Reshaping a minibinder for ribosomal protein bS6

The surface we are looking at is the face of a beta sheet, together with a neighbouring loop, where leucines and aromatic rings lie among a few charged side chains. It belongs to bS6, a protein of the bacterial small ribosomal subunit, and a helical minibinder of 74 residues covers it.

Here is the target: MLLARTRGKFHRKEDTSMRTYELTIIVGPNVDEDGVNQVVENLTNFVQANNGEVASTDMWGRRTLAYPINKHREGTYVLFNLNLDPGVLVELERNLKLSERIIRYLLLVKEDS

And here is the starting binder: SREEEFEILKKRLKKVLKNLTGYGFSDEVAEKMADEMLKRMPESARDPDKSGHELYLEMSDELFEEVYDKIVNQ

Predicted starting complex, target first:
Amino acid sequence: MLLARTRGKFHRKEDTSMRTYELTIIVGPNVDEDGVNQVVENLTNFVQANNGEVASTDMWGRRTLAYPINKHREGTYVLFNLNLDPGVLVELERNLKLSERIIRYLLLVKEDS
Amino acid sequence: SREEEFEILKKRLKKVLKNLTGYGFSDEVAEKMADEMLKRMPESARDPDKSGHELYLEMSDELFEEVYDKIVNQ
Repeated sequence: MLLARTRGKFHRKEDTSMRTYELTIIVGPNVDEDGVNQVVENLTNFVQANNGEVASTDMWGRRTLAYPINKHREGTYVLFNLNLDPGVLVELERNLKLSERIIRYLLLVKEDS
Repeated sequence: SREEEFEILKKRLKKVLKNLTGYGFSDEVAEKMADEMLKRMPESARDPDKSGHELYLEMSDELFEEVYDKIVNQ
């Protein structure tokens, strides 16, 4: 979209592309509360290290799944509201996919008003 | 009523589908996908207290792909 912006560097790093995202993760059922808290902490650290913000964390708890995910019929749901540069999403999703404890995730962009 | 509950769940799931990163579904496509997904879901998945997030996340990959192929890959 901003390809019409040429190679000028003025305000390029200040052209914030921060967006609000909703991230929901499902943590595997064999992960206890301390393990879930560690997953949340690791994700929060990643976001902060990339100059983002975790605006909220909502622990929905253990739930029964309508379909098995990797033979698991339960999982622990955690919902995050994130403020993050869209350019970070590729690495965020890579980290989520590589996490053995996270069996599924959903990343949504929130509409601007 | 059951019809009202279906419509509520459809709106929730449609909103999720429209906001997925990487797809860019139109309003019409997202609505058709949500409708078809709900019709194919087991009864236990159509709980009126479920959020759109739960509806989407608890759907099998196979269900998503079948509906995507039907509605999008025509």

Every structure and binding effect we discuss is a model's prediction, not an experimental finding. Replacements are always in the binder, and each mutant is built on, and compared with, the best design so far, which we call the parent.

Mutant 1. We begin with Asp35Glu/Glu58Pro. Asp35 has no lasting contact with the target, while Glu58 rests against target Leu65 and Tyr77 and hydrogen-bonds to that tyrosine. The pair is predicted to render the binder far less potent than the parent. No reliable binding arrangement emerges. A proline at 58 cannot make that hydrogen bond and may distort the third helix, though neither replacement is tested alone.

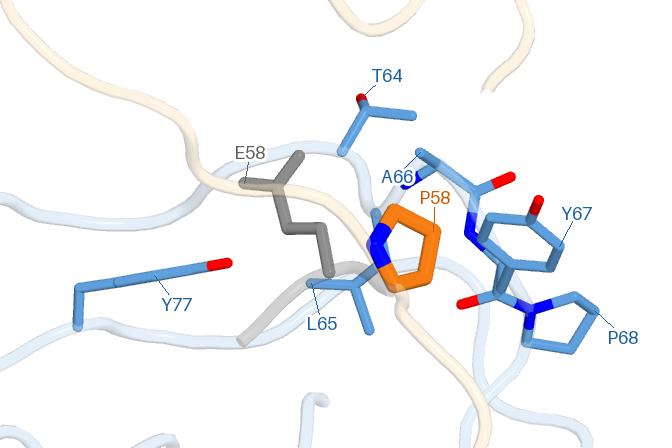
Glu58Pro is overlaid on the parent's pose near target Leu65 and Tyr77, with the old side chain gray, the new one orange and target residues blue. Here and below, any dashes link polar atoms that lie close in one sampled model; only those that persist from model to model count as bonds in the text.

Mutant 2. Next comes Val16Trp/His53Val/Glu58Trp. Val16 and His53 touch target Leu106 and Leu108, His53 hydrogen-bonds to target Glu22, and Glu58 to target Tyr77. Given these replacements, the binder is expected to bind far worse. The model cannot place it with confidence, perhaps because the tryptophans crowd the interface while polar contacts disappear.

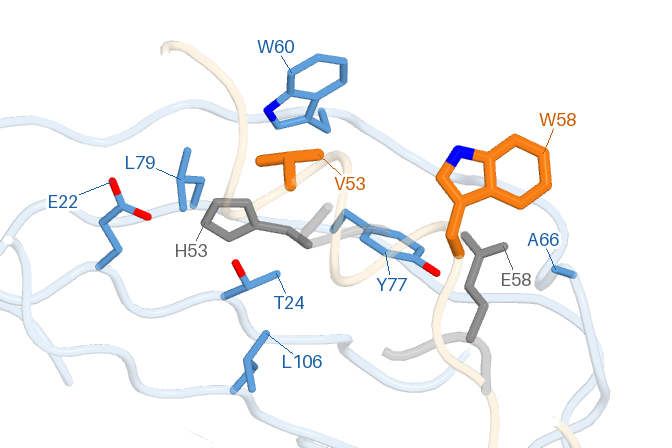
His53Val and Glu58Trp appear with target Glu22, Trp60, Tyr77 and Leu106.

Mutant 3. Now take Leu20Ile/His53Gln/Tyr56Phe. Leu20 touches target Leu108, Tyr56 touches target Leu106, and His53 meets both, along with target Glu22. Per the model, binding moves upward, and this becomes the parent. Ile20 reaches both leucines, Gln53 keeps the hydrogen bond to Glu22, and Phe56 stays on Leu106. Binder Thr21 also gains a hydrogen bond to the backbone of target Leu107. A better fit around the leucines is plausible, but the credit belongs to the set.

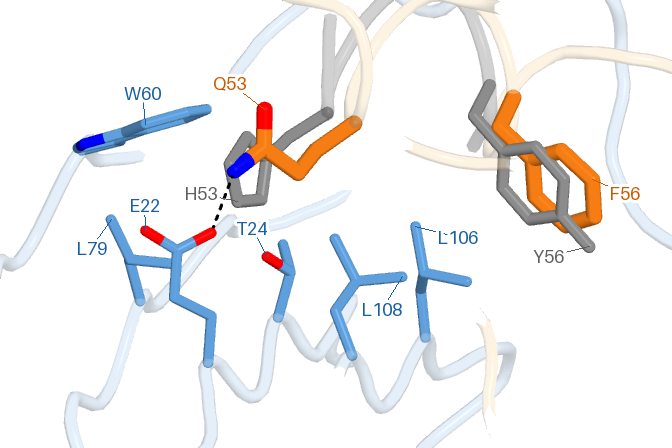
His53Gln and Tyr56Phe are shown with target Glu22, Leu106 and Leu108.

Mutant 4. In Ile20Leu/Pro48Ile/Glu54Lys, Ile20 starts on target Leu106 and Leu108, Pro48 has no regular target partner, and Glu54 lies against target Trp60 while forming a salt bridge with target Arg63. The binder is now predicted to bind far less readily, and no dependable complex results. Lysine could repel the arginine, and losing proline could loosen a binder loop.

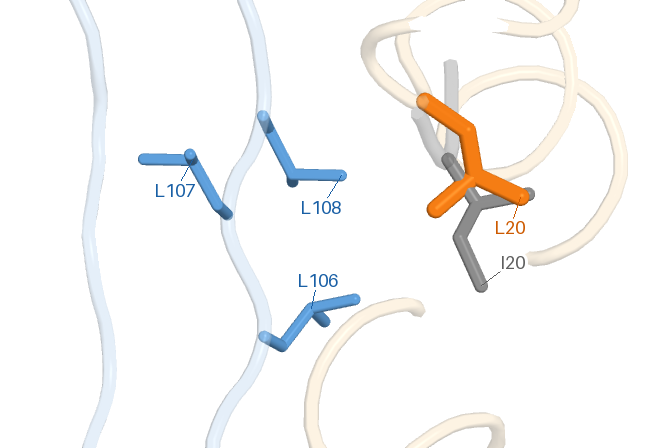
Ile20Leu is shown beside target Leu106, Leu107 and Leu108.

Mutant 5. Consider Thr21Leu/Gln53His/Ser60Pro. Thr21 hydrogen-bonds to the backbone of target Leu107, Gln53 to target Glu22, and Ser60 touches target Tyr67. With the parent as baseline, the combination sharply lowers predicted affinity. The binder's position is uncertain, so contacts cannot tell us which replacement matters, although leucine lacks threonine's hydrogen-bonding hydroxyl.

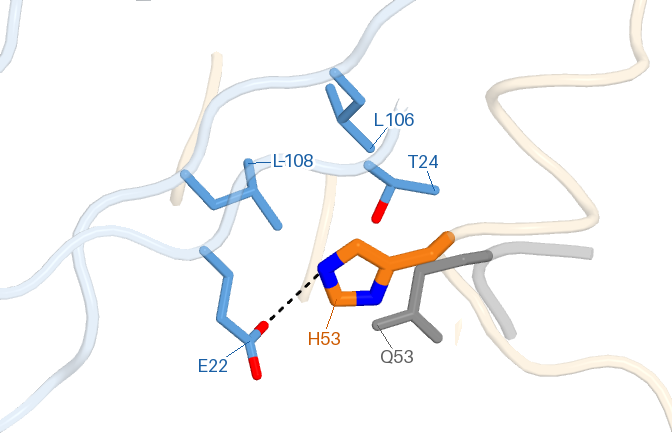
Gln53His appears among target Glu22, Thr24, Leu106 and Leu108.

Mutant 6. We turn to Glu54Ser/Phe56Gly/Asp61Leu. Glu54 and Asp61 form salt bridges with target Arg63 and Arg104, respectively, and Phe56 leans on target Leu106. These replacements are predicted to leave the binder far less potent. The model settles on no clear arrangement, possibly because the charge pairs and the aromatic packing are removed together.

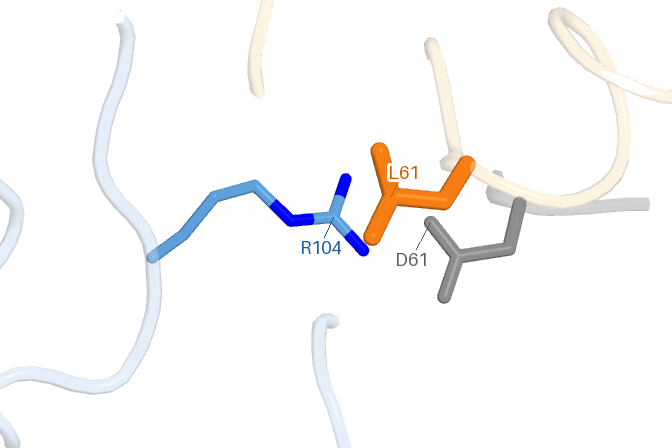
Asp61Leu is overlaid on the parent's pose beside target Arg104.

Mutant 7. Here Ser60Pro stands alone, in the loop between the binder's third and fourth helices, where serine touches target Tyr67. Given this replacement, the binder is expected to bind far better, and we carry it forward. Pro60 stays on Tyr67, while binder Glu54 gains contact with target Tyr77, and binder Glu58 gains packing against target Leu65 and a hydrogen bond to the backbone of target Ala66. Proline probably stiffens the loop in a shape that seats its neighbours well. That points to the other replacements, or the combination, as the trouble in mutant 5.

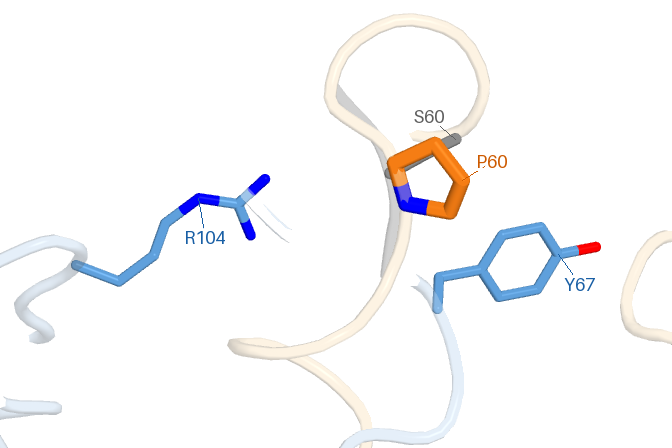
Ser60Pro is shown with target Tyr67 and Arg104.

Mutant 8. Thr21Glu changes a loop residue that touches target Tyr21, Leu107 and Leu108 and hydrogen-bonds to the Leu107 backbone. Per the model, binding moves neither appreciably up nor down, so the parent stays. Glu21 keeps the backbone-to-backbone bond and reaches target Leu89 and Val109, but loses the side-chain bond and approaches the like charge of target Glu93. Gains and costs may cancel.

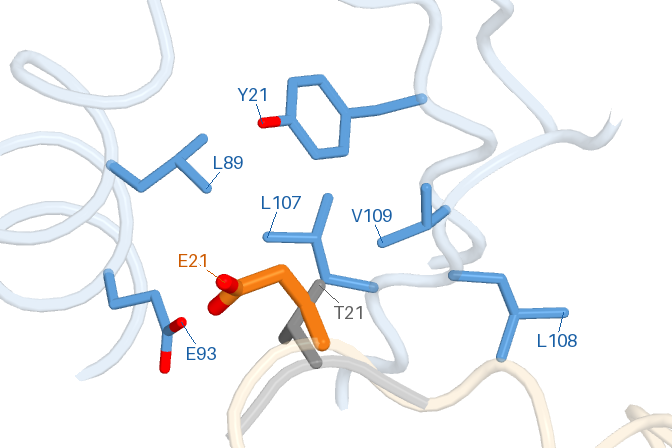
Thr21Glu appears with target Tyr21, Leu89, Glu93, Leu107 and Val109.

Mutant 9. In Lys50Gln/Glu54Phe/Pro60Tyr, Lys50 only grazes target Thr64 and Ala66, Glu54 rests on target Trp60 and Tyr77, and Pro60 on target Tyr67. The modelled binder now binds far less readily. Gln50 hydrogen-bonds to target Arg63, Phe54 extends to target Thr24 and Arg63, and Tyr60 retains Tyr67. Yet binder Val16 and Gln53 leave target Leu106. The added bulk, or the loss of proline, may shift the whole binder.

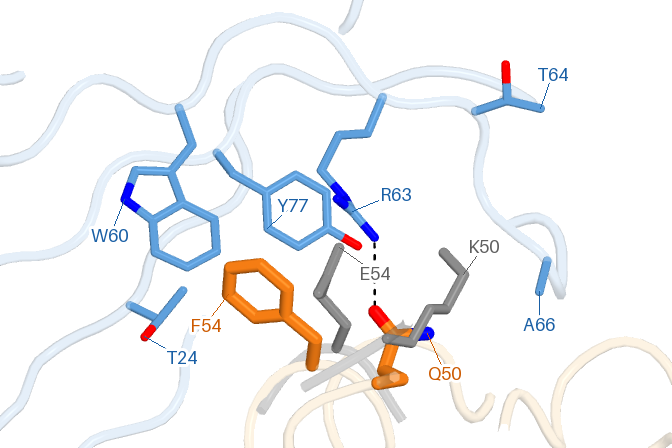
Glu54Phe and Lys50Gln are shown with target Thr24, Trp60, Arg63 and Tyr77.

Mutant 10. Next is Asn19Glu/Glu58Pro/Pro60Ser. Asn19 pairs backbone to backbone with target Val109, Glu58 hydrogen-bonds to target Ala66 and Tyr77, and Pro60 meets target Tyr67. Against the parent, this greatly lowers predicted affinity, with no trustworthy placement. Undoing the favorable proline at 60 probably contributes, as may losing the hydrogen bonds at 58.

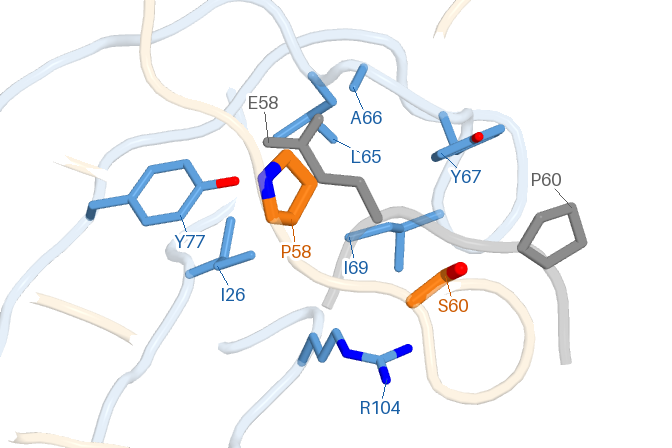
Glu58Pro and Pro60Ser appear near target Leu65, Ala66, Tyr67 and Tyr77.

Mutant 11. Thr21Ile/Pro60Met alters the threonine bonded to target Leu107 and the proline against target Tyr67. The model suggests this renders the binder less potent. Ile21 adds contact with target Leu89 and Val109 but lacks the side-chain hydrogen bond. Met60 still touches Tyr67, while binder Glu54 loses target Tyr77. That contact came with Pro60, which fits the idea that proline organizes this region.

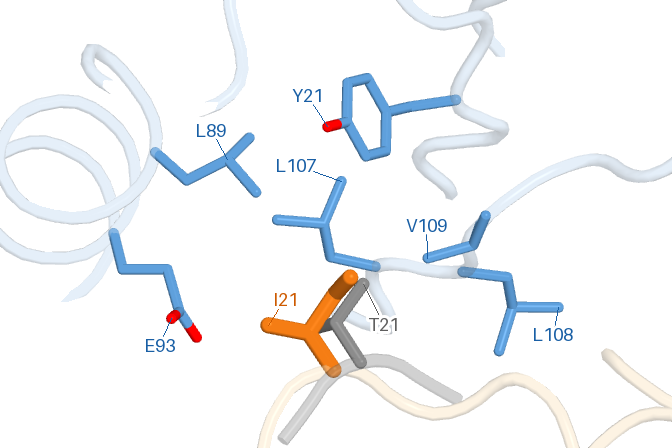
Thr21Ile is shown among target Tyr21, Leu89, Leu107, Leu108 and Val109.

Mutant 12. Now look at Asn19Ile/Thr21Met/Leu57Ser. Asn19 and Thr21 pair with the target backbone at Val109 and Leu107, while Leu57 nestles among target Thr24, Ile26, Arg104, Tyr105 and Leu106. With these replacements, the binder is expected to bind far worse, and its docking is unresolved. A small polar serine would plausibly leave the leucine's site unfilled, though its effect is not isolated.

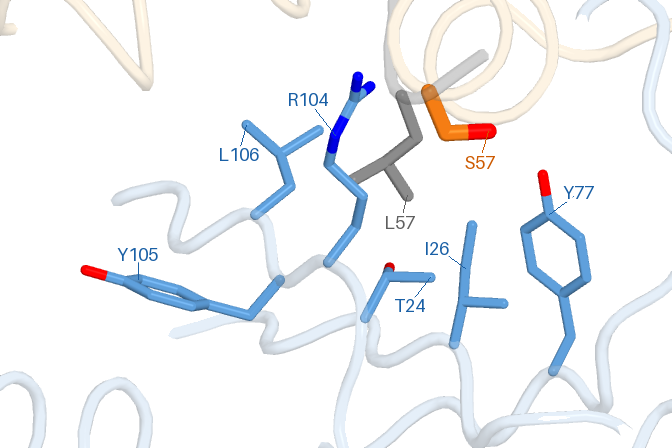
Leu57Ser is overlaid on the parent's pose near target Thr24, Ile26, Arg104 and Leu106.

Mutant 13. In Gln53Glu/Glu58Gln/Pro60Ser, Gln53 starts hydrogen-bonded to target Glu22, Glu58 to target Ala66 and Tyr77, and Pro60 lies on target Tyr67. Per the model, binding moves downward. Glu53 puts a negative charge beside Glu22, Gln58 trades the earlier hydrogen bonds for a backbone pairing with Tyr67, and Ser60 still touches that tyrosine. Repulsion and a looser loop are both reasonable suspects.

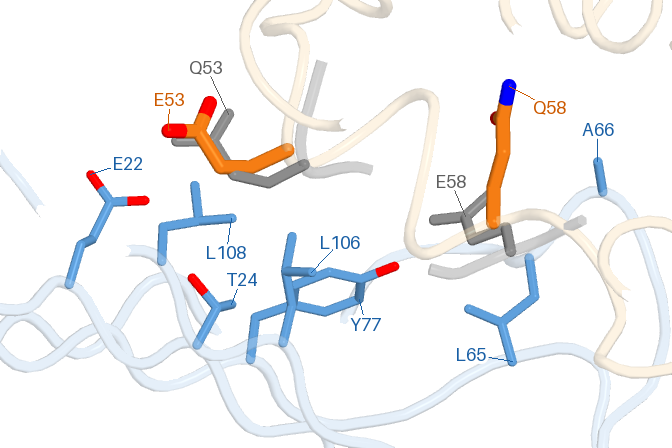
Glu58Gln and Gln53Glu appear with target Glu22, Ala66, Tyr77 and Leu106.

Mutant 14. Ile20Tyr changes the loop residue lying across target Leu106 and Leu108. The binder is now predicted to bind less readily. Tyr20 keeps both leucines, but binder Val16 loses Leu106, and binder Thr21 leaves target Tyr21 and Leu108 while gaining a hydrogen bond to target Val109. The larger ring seems to displace its neighbours.

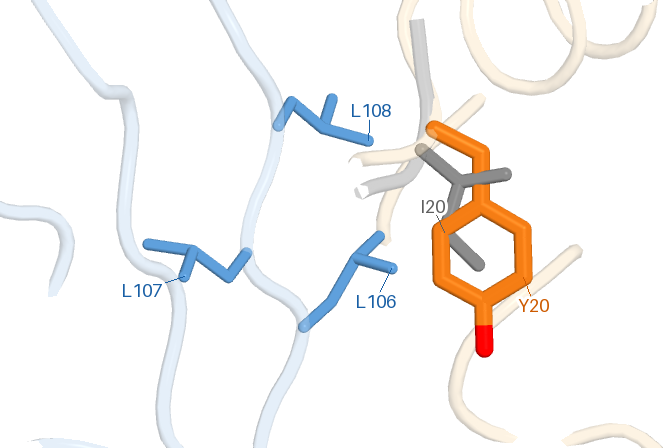
Ile20Tyr is shown against target Leu106, Leu107 and Leu108.

Mutant 15. With Lys50Asp/Leu57Asp, we change a lysine that brushes target Thr64 and Ala66, and the leucine seated by target Thr24, Ile26 and Leu106. Relative to the parent, this lowers computed affinity steeply, and no convincing complex forms. Burying a charge in the leucine's largely nonpolar site is the likelier cost, but Asp50 may contribute.

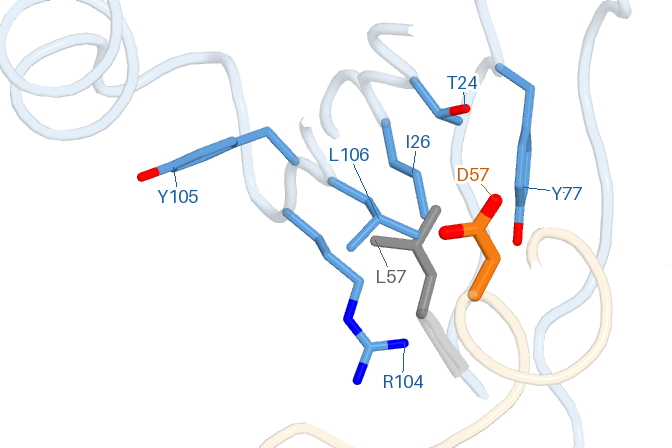
Leu57Asp appears among target Thr24, Ile26, Arg104, Tyr105 and Leu106.

Mutant 16. Asn19Met sits at the end of the binder's first helix, where asparagine pairs with the backbone of target Val109. It is predicted to render the binder far less potent. Met19 keeps that pairing and adds target Leu108, but binder Val16 loses target Leu106, and binder Thr21 loses Leu108 and its side-chain bond to target Leu107. These shifts only partly explain so large a drop; perhaps asparagine suits the turn out of the helix.

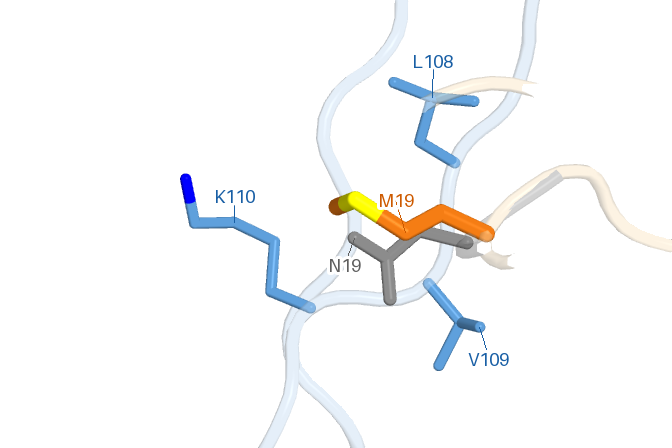
Asn19Met is shown beside target Leu108, Val109 and Lys110.

Mutant 17. Asn19Val/Pro60Val changes the residues that meet target Val109 and Tyr67. Given both valines, the binder is expected to bind far worse. Val19 touches target Leu108 but loses the backbone pairing. Val60 keeps Tyr67, yet binder Glu54 leaves target Tyr77 and binder Glu58 loses its bond to target Ala66. Backbone shape may matter more at these positions than added nonpolar surface.

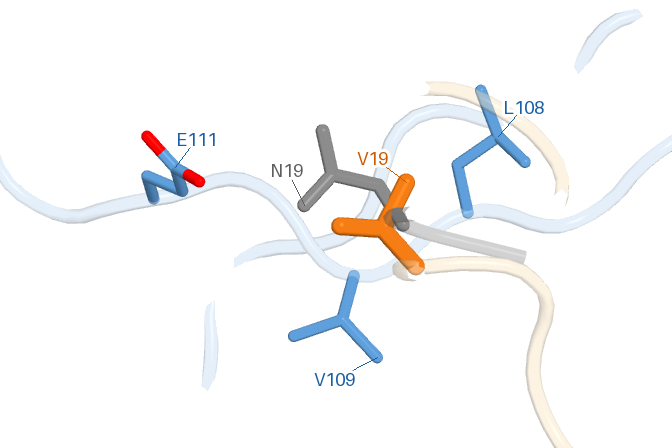
Asn19Val appears with target Leu108, Val109 and Glu111.

Mutant 18. In Asp35Glu/Met37Leu/Glu58Leu, Asp35 and Met37 have no persistent target contacts, while Glu58 touches target Leu65 and hydrogen-bonds to target Ala66 and Tyr77. Per the model, binding moves sharply downward. Glu35 and Leu37 remain off the interface, and Leu58 retains only Leu65. The missing hydrogen bonds offer an explanation, though changes within the binder's second helix could also matter.

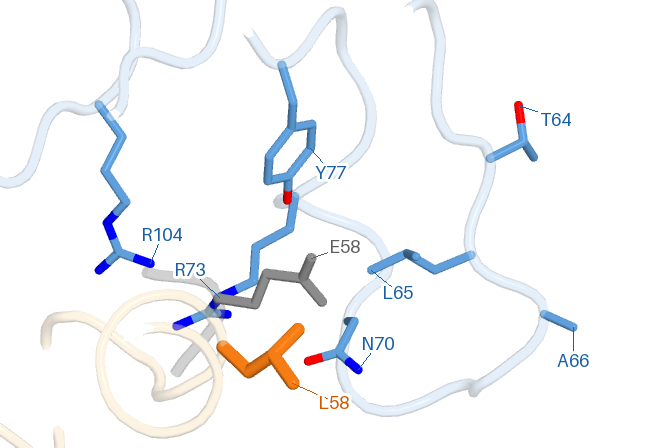
Glu58Leu is shown with target Leu65, Ala66 and Tyr77.

Mutant 19. Thr21Glu/Glu54Gln changes the threonine bonded to target Leu107 and the glutamate against target Trp60 and Tyr77. The binder is now predicted to bind more readily, and it becomes the parent. Glu21 keeps the backbone pairing and touches target Leu89 and Val109, while Gln54 keeps both aromatic partners. Because Thr21Glu alone is about neutral, the gain probably comes from Gln54 or from the pairing. The contacts do not show why, but a neutral amide may be easier to shelter against these rings.

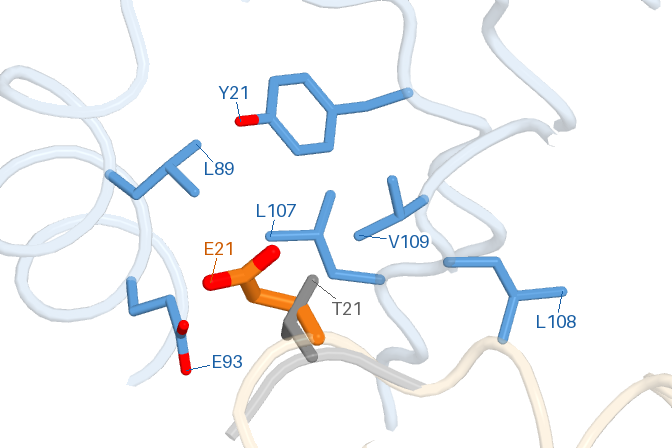
Thr21Glu is shown near target Leu89, Glu93, Leu107 and Val109.

Mutant 19 is our best design overall, and it is predicted to bind far better than the start. It carries Leu20Ile/Thr21Glu/His53Gln/Glu54Gln/Tyr56Phe/Ser60Pro.

Here is its sequence: SREEEFEILKKRLKKVLKNIEGYGFSDEVAEKMADEMLKRMPESARDPDKSGQQLFLEMPDELFEEVYDKIVNQ

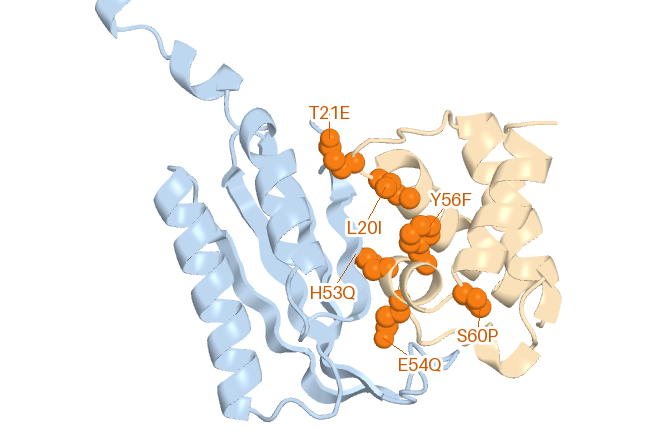
The final complex shows the target in pale blue and the binder in pale orange, with side chains that differ from the start as orange spheres.

So what does this target want? The predictions favor nonpolar side chains over its sheet: binder Leu57 among target Thr24, Ile26 and Leu106, and binder Val16, Ile20 and Phe56 over the patch formed by target Leu106 and Leu108. Along that strand, binder positions 19 and 21 pair with the target backbone. Asparagine is preferred at 19, while 21 accepts threonine or glutamate.

Around this core, the predictions favor neutral glutamines at binder positions 53 and 54, a glutamate at 58 to hydrogen-bond with target Ala66 and Tyr77, and an aspartate at 61 to pair with target Arg104. The clearest single gain is proline at binder position 60, against target Tyr67.

They disfavor methionine at binder position 19 and tyrosine at 20, each tested alone. With less certainty, since the replacements come in groups, they also disfavor a polar or charged residue at 57, proline or a hydrophobic residue at 58, and a negative charge facing target Glu22. Throughout, extra contact at one position is a poor guide to predicted binding, so look at what the neighbouring residues gain or lose.